The site on this bacterial DUF1203 domain-containing protein posed a problem of mixed chemistry. Alanines and leucines lay among acidic, basic and hydroxyl-bearing side chains, so a minibinder had to cover nonpolar surface while leaving polar groups either a partner or access to water.

Target sequence: MPFQILPLQSEDFAALSTLSDDALASRIVQRQTVDSHPGYPCRVSLEDARPGETVFLLNYTHHAAATPFRASHAIFVREGAATASLPQGEVPDMIRQRIISLRAFDSDSMMVNADIADGFDVAASIEALFRHPSTDYIHLHFAKQGCFAARVERR

Starting minibinder, 78 residues: MKTKLEKLLEKVQNGKKDPKLSAKEVETTLEEALKEGDKNIDTLKALYKAAEELNQQADLAVMAVLEKNGYDLDDFDV

Predicted starting complex, target first:
């Protein structure tokens, strides 16, 4: 089953780079300088930021649905990140190098299945979950920290 | 007759009922209003509160435009 891993959109975070430190703090957003690679996975570019780059750490509601599975978590976004454009079936290195929790949702945004996979095997797990007809979309989370990584749609 | 800023405030206040309102539309409409001198302070404060209550993207957009135009956000946080 073809799938596509989708990023968050750069325009949704563009304001962060223009805001003062006081404005960022008032919304509990941290501006940080990256000091290692990997370790700062950006949800817009779908790449880990590199040492010397600026990232923002902020709480993001990745599942805004009006169901009990409404959820938010801390994410990183690189300053100035361009929105990723991944081919169908491509899994970025940011995901491949980590252990991934997969959560499958139906069209009512209710969780209908879940899995855990090594990132190198995540494509097979995505395809298996999409073979179930009730799976409408999948959320990928980094299994260790629990943070939202990306949305996956059937193609 | 309602001003551009007052129309934007109504859109943001009703934004949960009409999810088509984007942060980009909020940003551009507010910038246009300020350029036209449509900057009633009570309306701006109401917009600031409404955007914060609506969603993160609208909140950040309003904050960014206000700071860019020389407003002190401490005057809006009450």
């Amino acid at each position: 089953m073809p799938f596509q891993i989708l990023p968050l959109q750069s325009e949704d975070f563009a304001a962060l780079s223009t805001l003062s430190d006081d404005a960022l703090a008032s919304r509990i957003v941290q501006r940080q300088t990256v000091d290692s690679h990997p370790g700062y996975p950006c949800r817009v570019s779908l790449e880990d930021a590199r040492p010397g780059e600026t990232v923002f750490l902020l709480n993001y509601t990745h599942h805004a649905a009006a169901t009990p599975f409404r959820a938010s978590h801390a994410i990183f976004v690189r300053e100035g990140a361009a929105t990723a454009s991944l081919p169908q079936g491509e899994v970025p290195d940011m995901i491949r190098q980590r252990i991934i929790s997969l959560r499958a949702f139906d069209s009512d945004s209710m969780m209908v299945n879940a899995d855990i996979a090594d990132g190198f095997d995540v494509a097979a797990s995505i395809e298996a979950l999409f073979r179930h007809p009730s799976t409408d979309y999948i959320h990928l989370h980094f299994a260790k920290q629990g943070c939202f990584a990306a949305r996956v749609e059937r193609r | 007759m309602k001003t551009k800023l007052e129309k934007l405030l109504e859109k943001v206040q009703n934004g949960k009922k009409d999810p088509k309102l984007s942060a980009k539309e909020v940003e551009t409409t507010l910038e246009e209003a300020l350029k036209e001198g449509d900057k009633n302070i009570d309306t701006l404060k109401a917009l600031y509160k409404a955007a914060e209550e609506l969603n993160q993207q609208a909140d950040l957009a309003v904050m960014a435009v206000l700071e860019k135009n020389g407003y002190d956000l401490d005057d809006f946080d009450v």

All structures here were generated by a model, and effects on binding were predicted from them rather than measured.

In the starting design, the binder's third helix offered Y48 for a hydrogen bond and E52 for a salt bridge, both to target R27. Its fourth helix supplied the rest. D59 formed another salt bridge to R27, while Q56 hydrogen-bonded to the backbone of target N59 and E67 to target S20. Binder Q57, L60 and A64 rested against target D12, L16 and A15, respectively, and M63 lay across target A23 and R27. Each candidate was a mutation of the best design so far, the incumbent.

## Candidate 1: M63L

With M63L in the fourth helix, the design was predicted to bind far worse. Methionine had covered target A23 and R27, but the leucine variant could not be placed reliably. Both residues are hydrophobic, which suggested that methionine's reach or unbranched shape mattered.

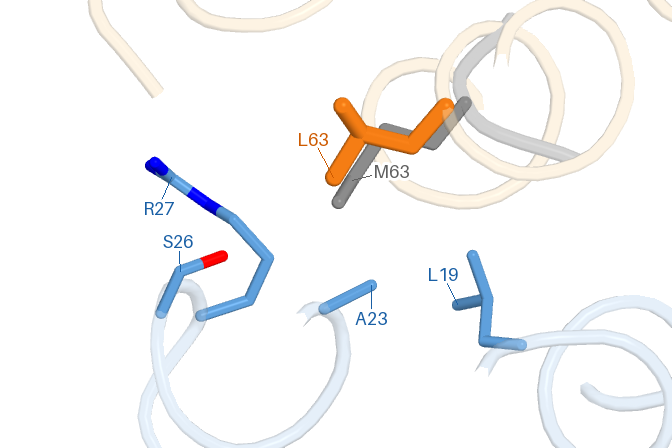
M63L, with the old side chain gray, the new one orange, and target L19, A23, S26 and R27 blue. These views use one predicted model apiece and draw its polar contacts as dashes; the description keeps to bonds found in a majority of the models.

## Candidate 2: D77Y

The loop mutation D77Y ranked lower than the incumbent. Aspartate had only grazed target R27, whereas tyrosine lay against target D22, A23 and S26. The added contact brought no benefit, perhaps because the ring screened polar groups from water.

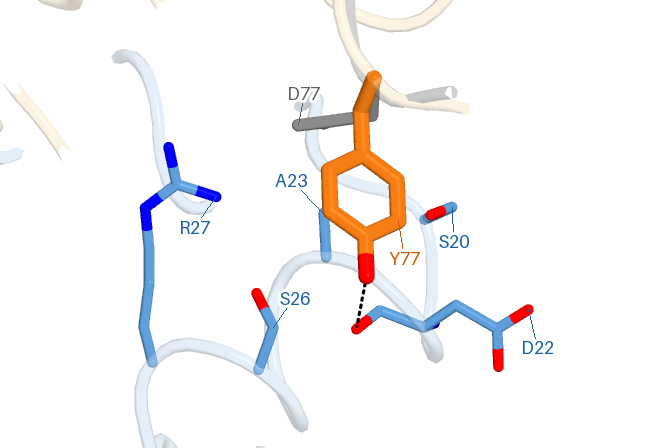
D77Y near target D22, A23, S26 and R27, with the old binder overlaid on the new pose.

## Candidate 3: E67K

Reversing a fourth-helix charge with E67K was predicted to diminish binding. Glutamate's hydrogen bonds to the side chain and backbone of target S20 gave way to lysine packing against target A15 and T18. The binder shifted, making new contacts but separating its Q57, M63 and A64 from target D12, A23 and A15. Glutamate, a hydrogen-bond acceptor, had probably helped hold the helix in register.

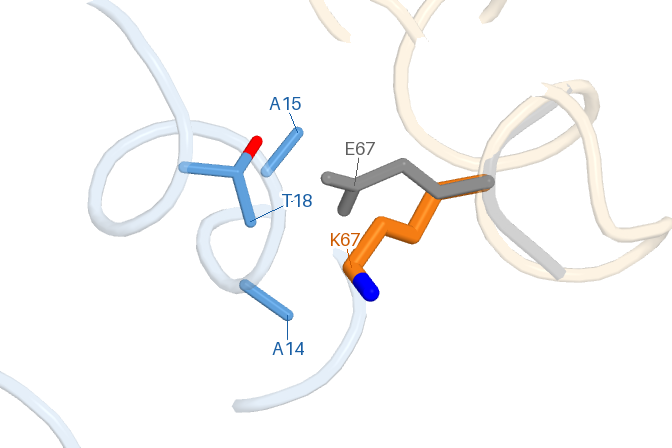
E67K beside target A14, A15 and T18, with the old binder overlaid on the new pose.

## Candidate 4: D59E

D59E, which lengthened an acidic side chain by one carbon, was predicted to destabilize the complex. Glutamate kept the packing and salt bridge with target R27, but binder E52 lost both, and gains elsewhere, including binder K24 against target E11, did not compensate. The extra length may have disturbed the arrangement around the arginine.

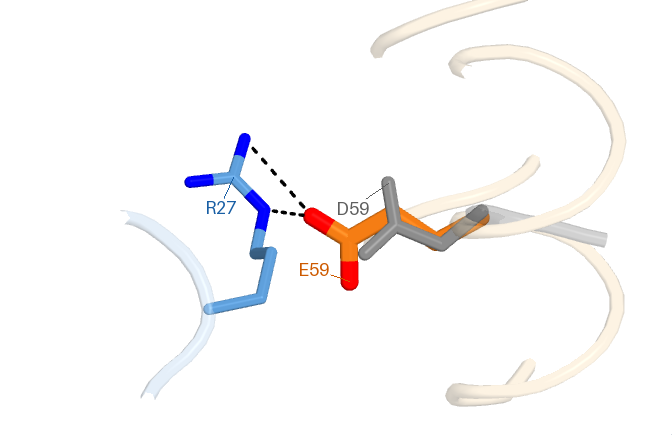
D59E next to target R27.

## Candidate 5: M63R

M63R ranked far lower than the incumbent. No dependable pose emerged to show what replaced methionine's contacts with target A23 and R27. A plausible cause was the cost of pressing a positive charge onto a partly nonpolar patch beside another arginine.

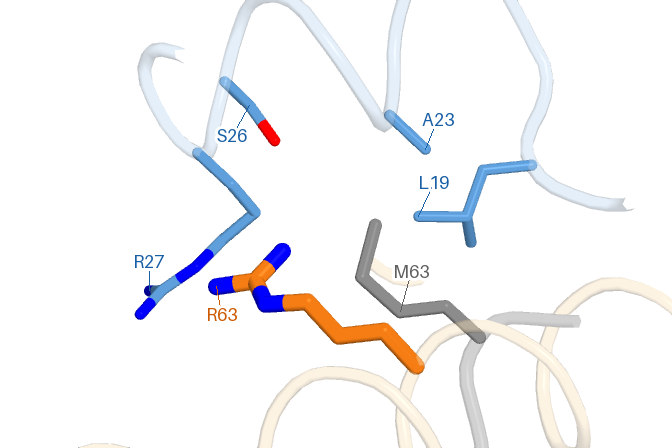
M63R with target L19, A23, S26 and R27.

## Candidate 6: L60V

Shortening a fourth-helix side chain through L60V was predicted to diminish binding sharply. Leucine had reached target L16, while the valine variant had no convincing placement. Valine is also nonpolar, but it was probably too short for this spot, and it is less comfortable in a helix.

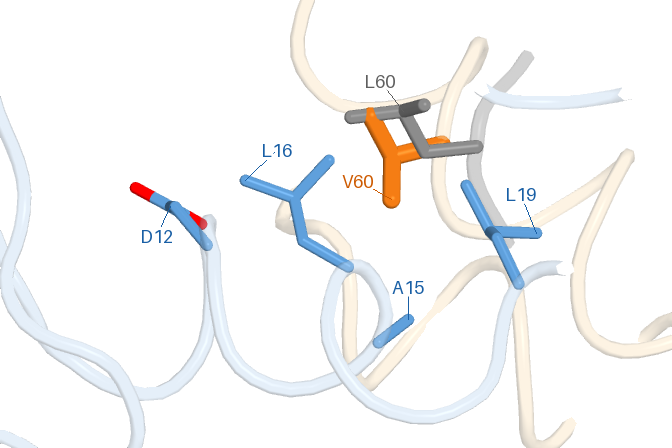
L60V among target D12, A15, L16 and L19.

## Candidate 7: A64I

The A64I candidate was predicted to bind much worse. Binder A64 had sat directly against target A15, and with isoleucine the binding geometry became uncertain. Facing alanines let helices approach closely, so a branched replacement may simply have lacked room.

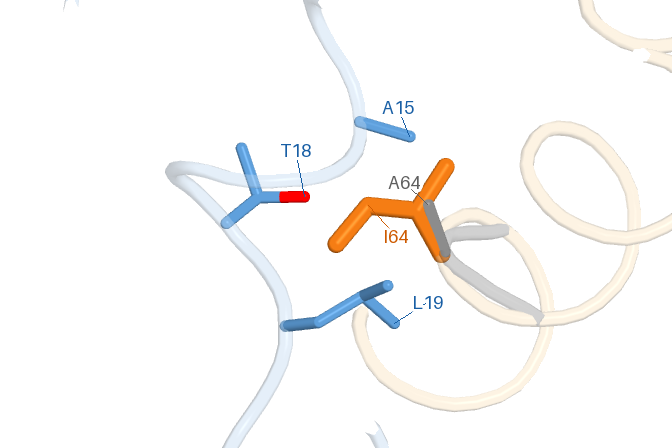
A64I near target A15, T18 and L19, with the variant superposed on the earlier pose.

## Candidate 8: L60K

L60K was predicted to destabilize the complex severely. Leucine's contact with target L16 had no counterpart to inspect, since the modelled arrangement was unreliable. Lysine offered length, but its charged tip would probably have been costly to bury against a leucine.

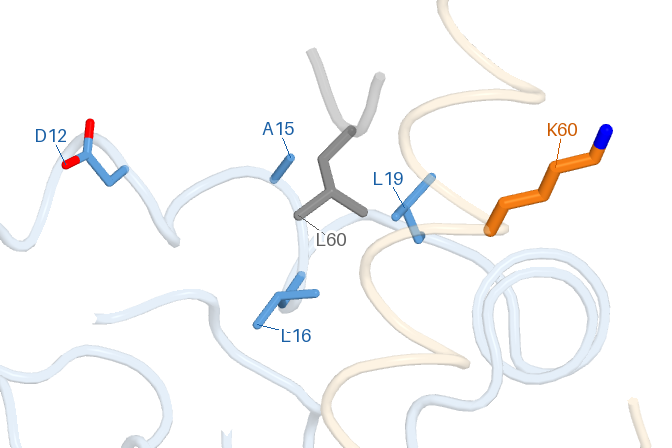
L60K superposed on the earlier pose, with target D12, A15, L16 and L19.

## Candidate 9: D59L

Removing a charge with D59L gave a candidate that ranked lower. Leucine still leaned on target R27 but could not form aspartate's salt bridge. Binder Y48 also lost its hydrogen bond to that arginine and E52 its packing, suggesting that aspartate had helped position R27 for its other partners.

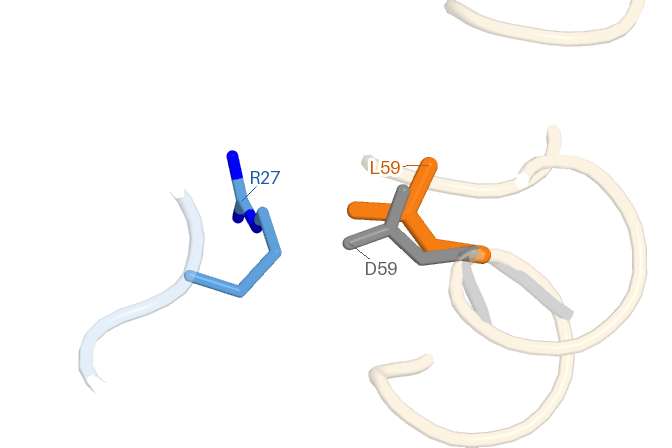
D59L alongside target R27.

## Candidate 10: L60N

With L60N, the binder was predicted to bind far worse. The variant found no trustworthy pose, whereas leucine had nestled against target L16. Asparagine is not much smaller than leucine, so its polar amide was the likelier liability.

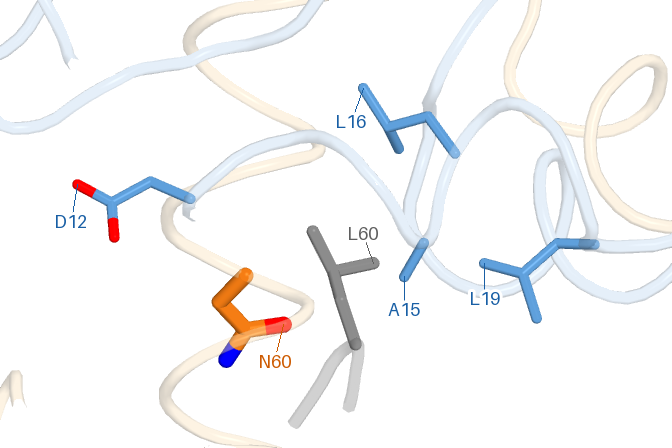
L60N placed on the earlier pose, near target D12, A15, L16 and L19.

## Candidate 11: M63F

The aromatic mutation M63F was predicted to diminish binding. Phenylalanine retained methionine's contacts with target A23 and R27 and added target L19, but the binder moved. New contacts formed, including a hydrogen bond from binder Q56 to the R27 backbone, while binder E52 and D59 stopped packing against R27 and Q57 left target D12. The rigid ring apparently fitted only at its neighbours' expense.

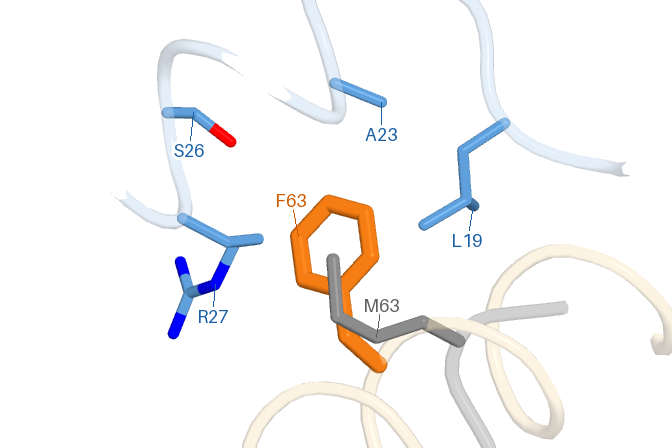
M63F beside target L19, A23, S26 and R27.

## Candidate 12: D59G

D59G ranked far lower than the incumbent, which was still the starting design. Glycine had no side chain to replace aspartate's packing and salt bridge with target R27, and the complex could not be modelled with confidence. Losing both interactions, along with glycine's tendency to loosen helices, may explain why it fared worse than glutamate or leucine.

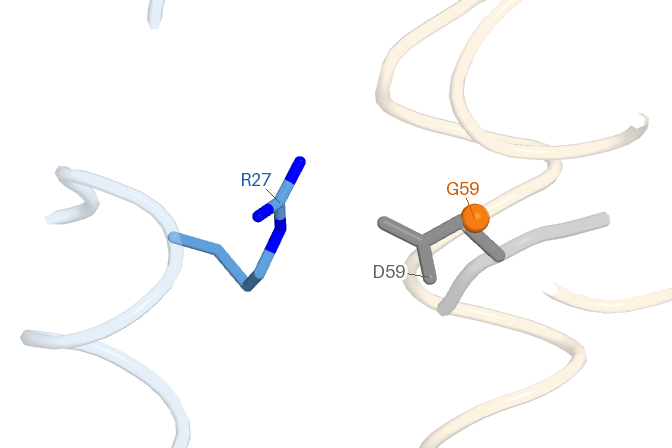
D59G with target R27.

## Candidate 13: E52K

E52K, a charge reversal in the third helix, was predicted to boost binding and became the incumbent. Lysine still lay against target R27, but a salt bridge had become a close pair of positive charges, so the local contacts did not explain the gain. Elsewhere, binder Q56 gained packing against target Y60 and a hydrogen bond to the backbone of target T61, while M63 traded target A23 for L19. Those adjustments may have outweighed the repulsion.

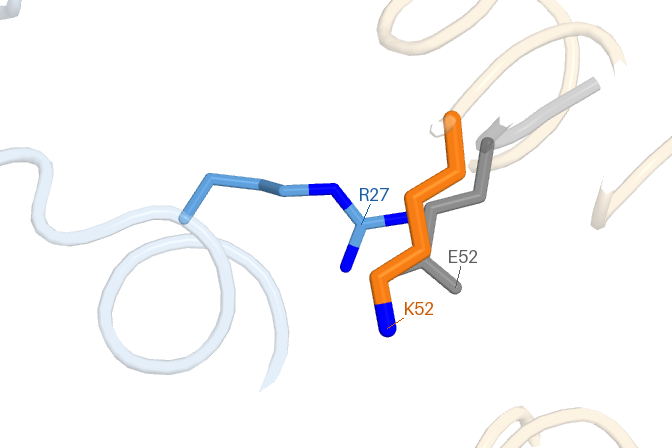
E52K beside target R27.

## Candidate 14: A61L

Added to the E52K incumbent, A61L was predicted to destabilize the complex. Both alanine and leucine at this fourth-helix position scarcely brushed target A15. Binder M63 regained target A23, but Q56 lost its new contacts with target Y60 and T61. The harm therefore seemed indirect, and alanine was kept.

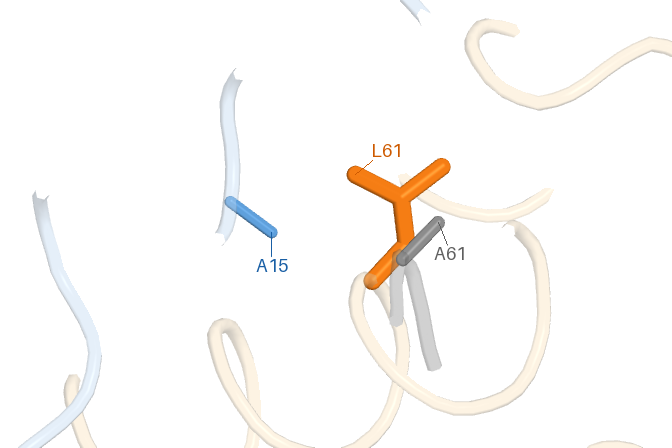
A61L near target A15.

## Candidate 15: L60F

The candidate combining L60F with the inherited E52K was predicted to bind better and took over as incumbent. Where leucine had met target L16, phenylalanine also reached target R27, V29 and L58. The larger nonpolar ring probably filled space that leucine had left open, a reading consistent with the poor results for short valine, charged lysine and polar asparagine.

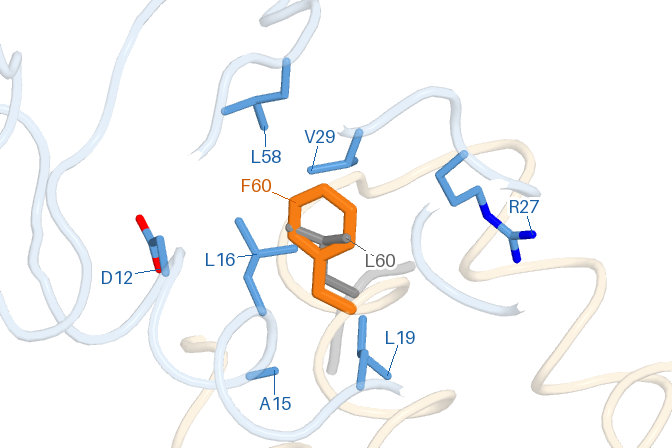
L60F among target residues including L16, R27, V29 and L58.

## Candidate 16: Q57S

Q57S, made on the incumbent carrying E52K and L60F, ranked higher and was retained. Serine touched target D12 just as glutamine had, so the contacts offered no clear explanation. A shorter polar side chain may have given up less freedom of motion on binding.

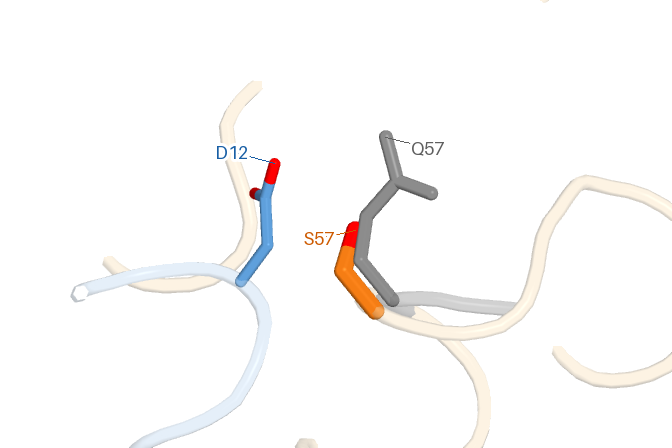
Q57S next to target D12.

## What the predictions favored

The best design carried E52K, L60F and Q57S. It ranked far higher than the start, and its interface was predicted with confidence.

Final sequence: MKTKLEKLLEKVQNGKKDPKLSAKEVETTLEEALKEGDKNIDTLKALYKAAKELNQSADFAVMAVLEKNGYDLDDFDV

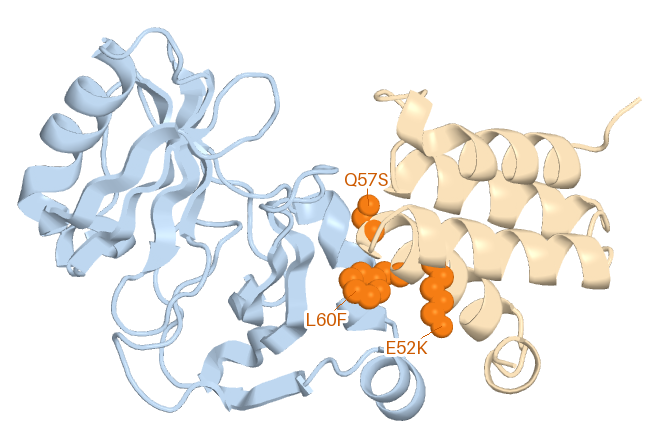
The final complex, with the target pale blue, the binder pale orange and the side chains changed by E52K, Q57S and L60F as orange spheres.

The predictions favored a binder whose fourth helix presented nonpolar side chains of well-matched sizes. Position 60 did best with a large hydrophobic ring, which in the final model touched target L16, R27 and L58. Position 63 preferred flexible methionine across target A23 and R27, and position 64 preferred small alanine opposite target A15.

Around that core, they favored aspartate at binder position 59, holding target R27 together with Y48, and glutamate at 67 for hydrogen bonds to target S20. Lysine at 52 and serine at 57 were preferred for less certain reasons. Binder Q56 was never mutated, but its contacts with target Y60 and the T61 backbone appeared with one improvement and vanished with one setback, so they looked worth preserving.

The changes to avoid most were a short, polar or charged residue at binder position 60, leucine or arginine at 63, bulk at 64 and glycine at 59. Smaller predicted penalties came from lengthening or neutralizing D59, reversing the charge of E67, enlarging A61, or placing an aromatic ring at 63 or 77.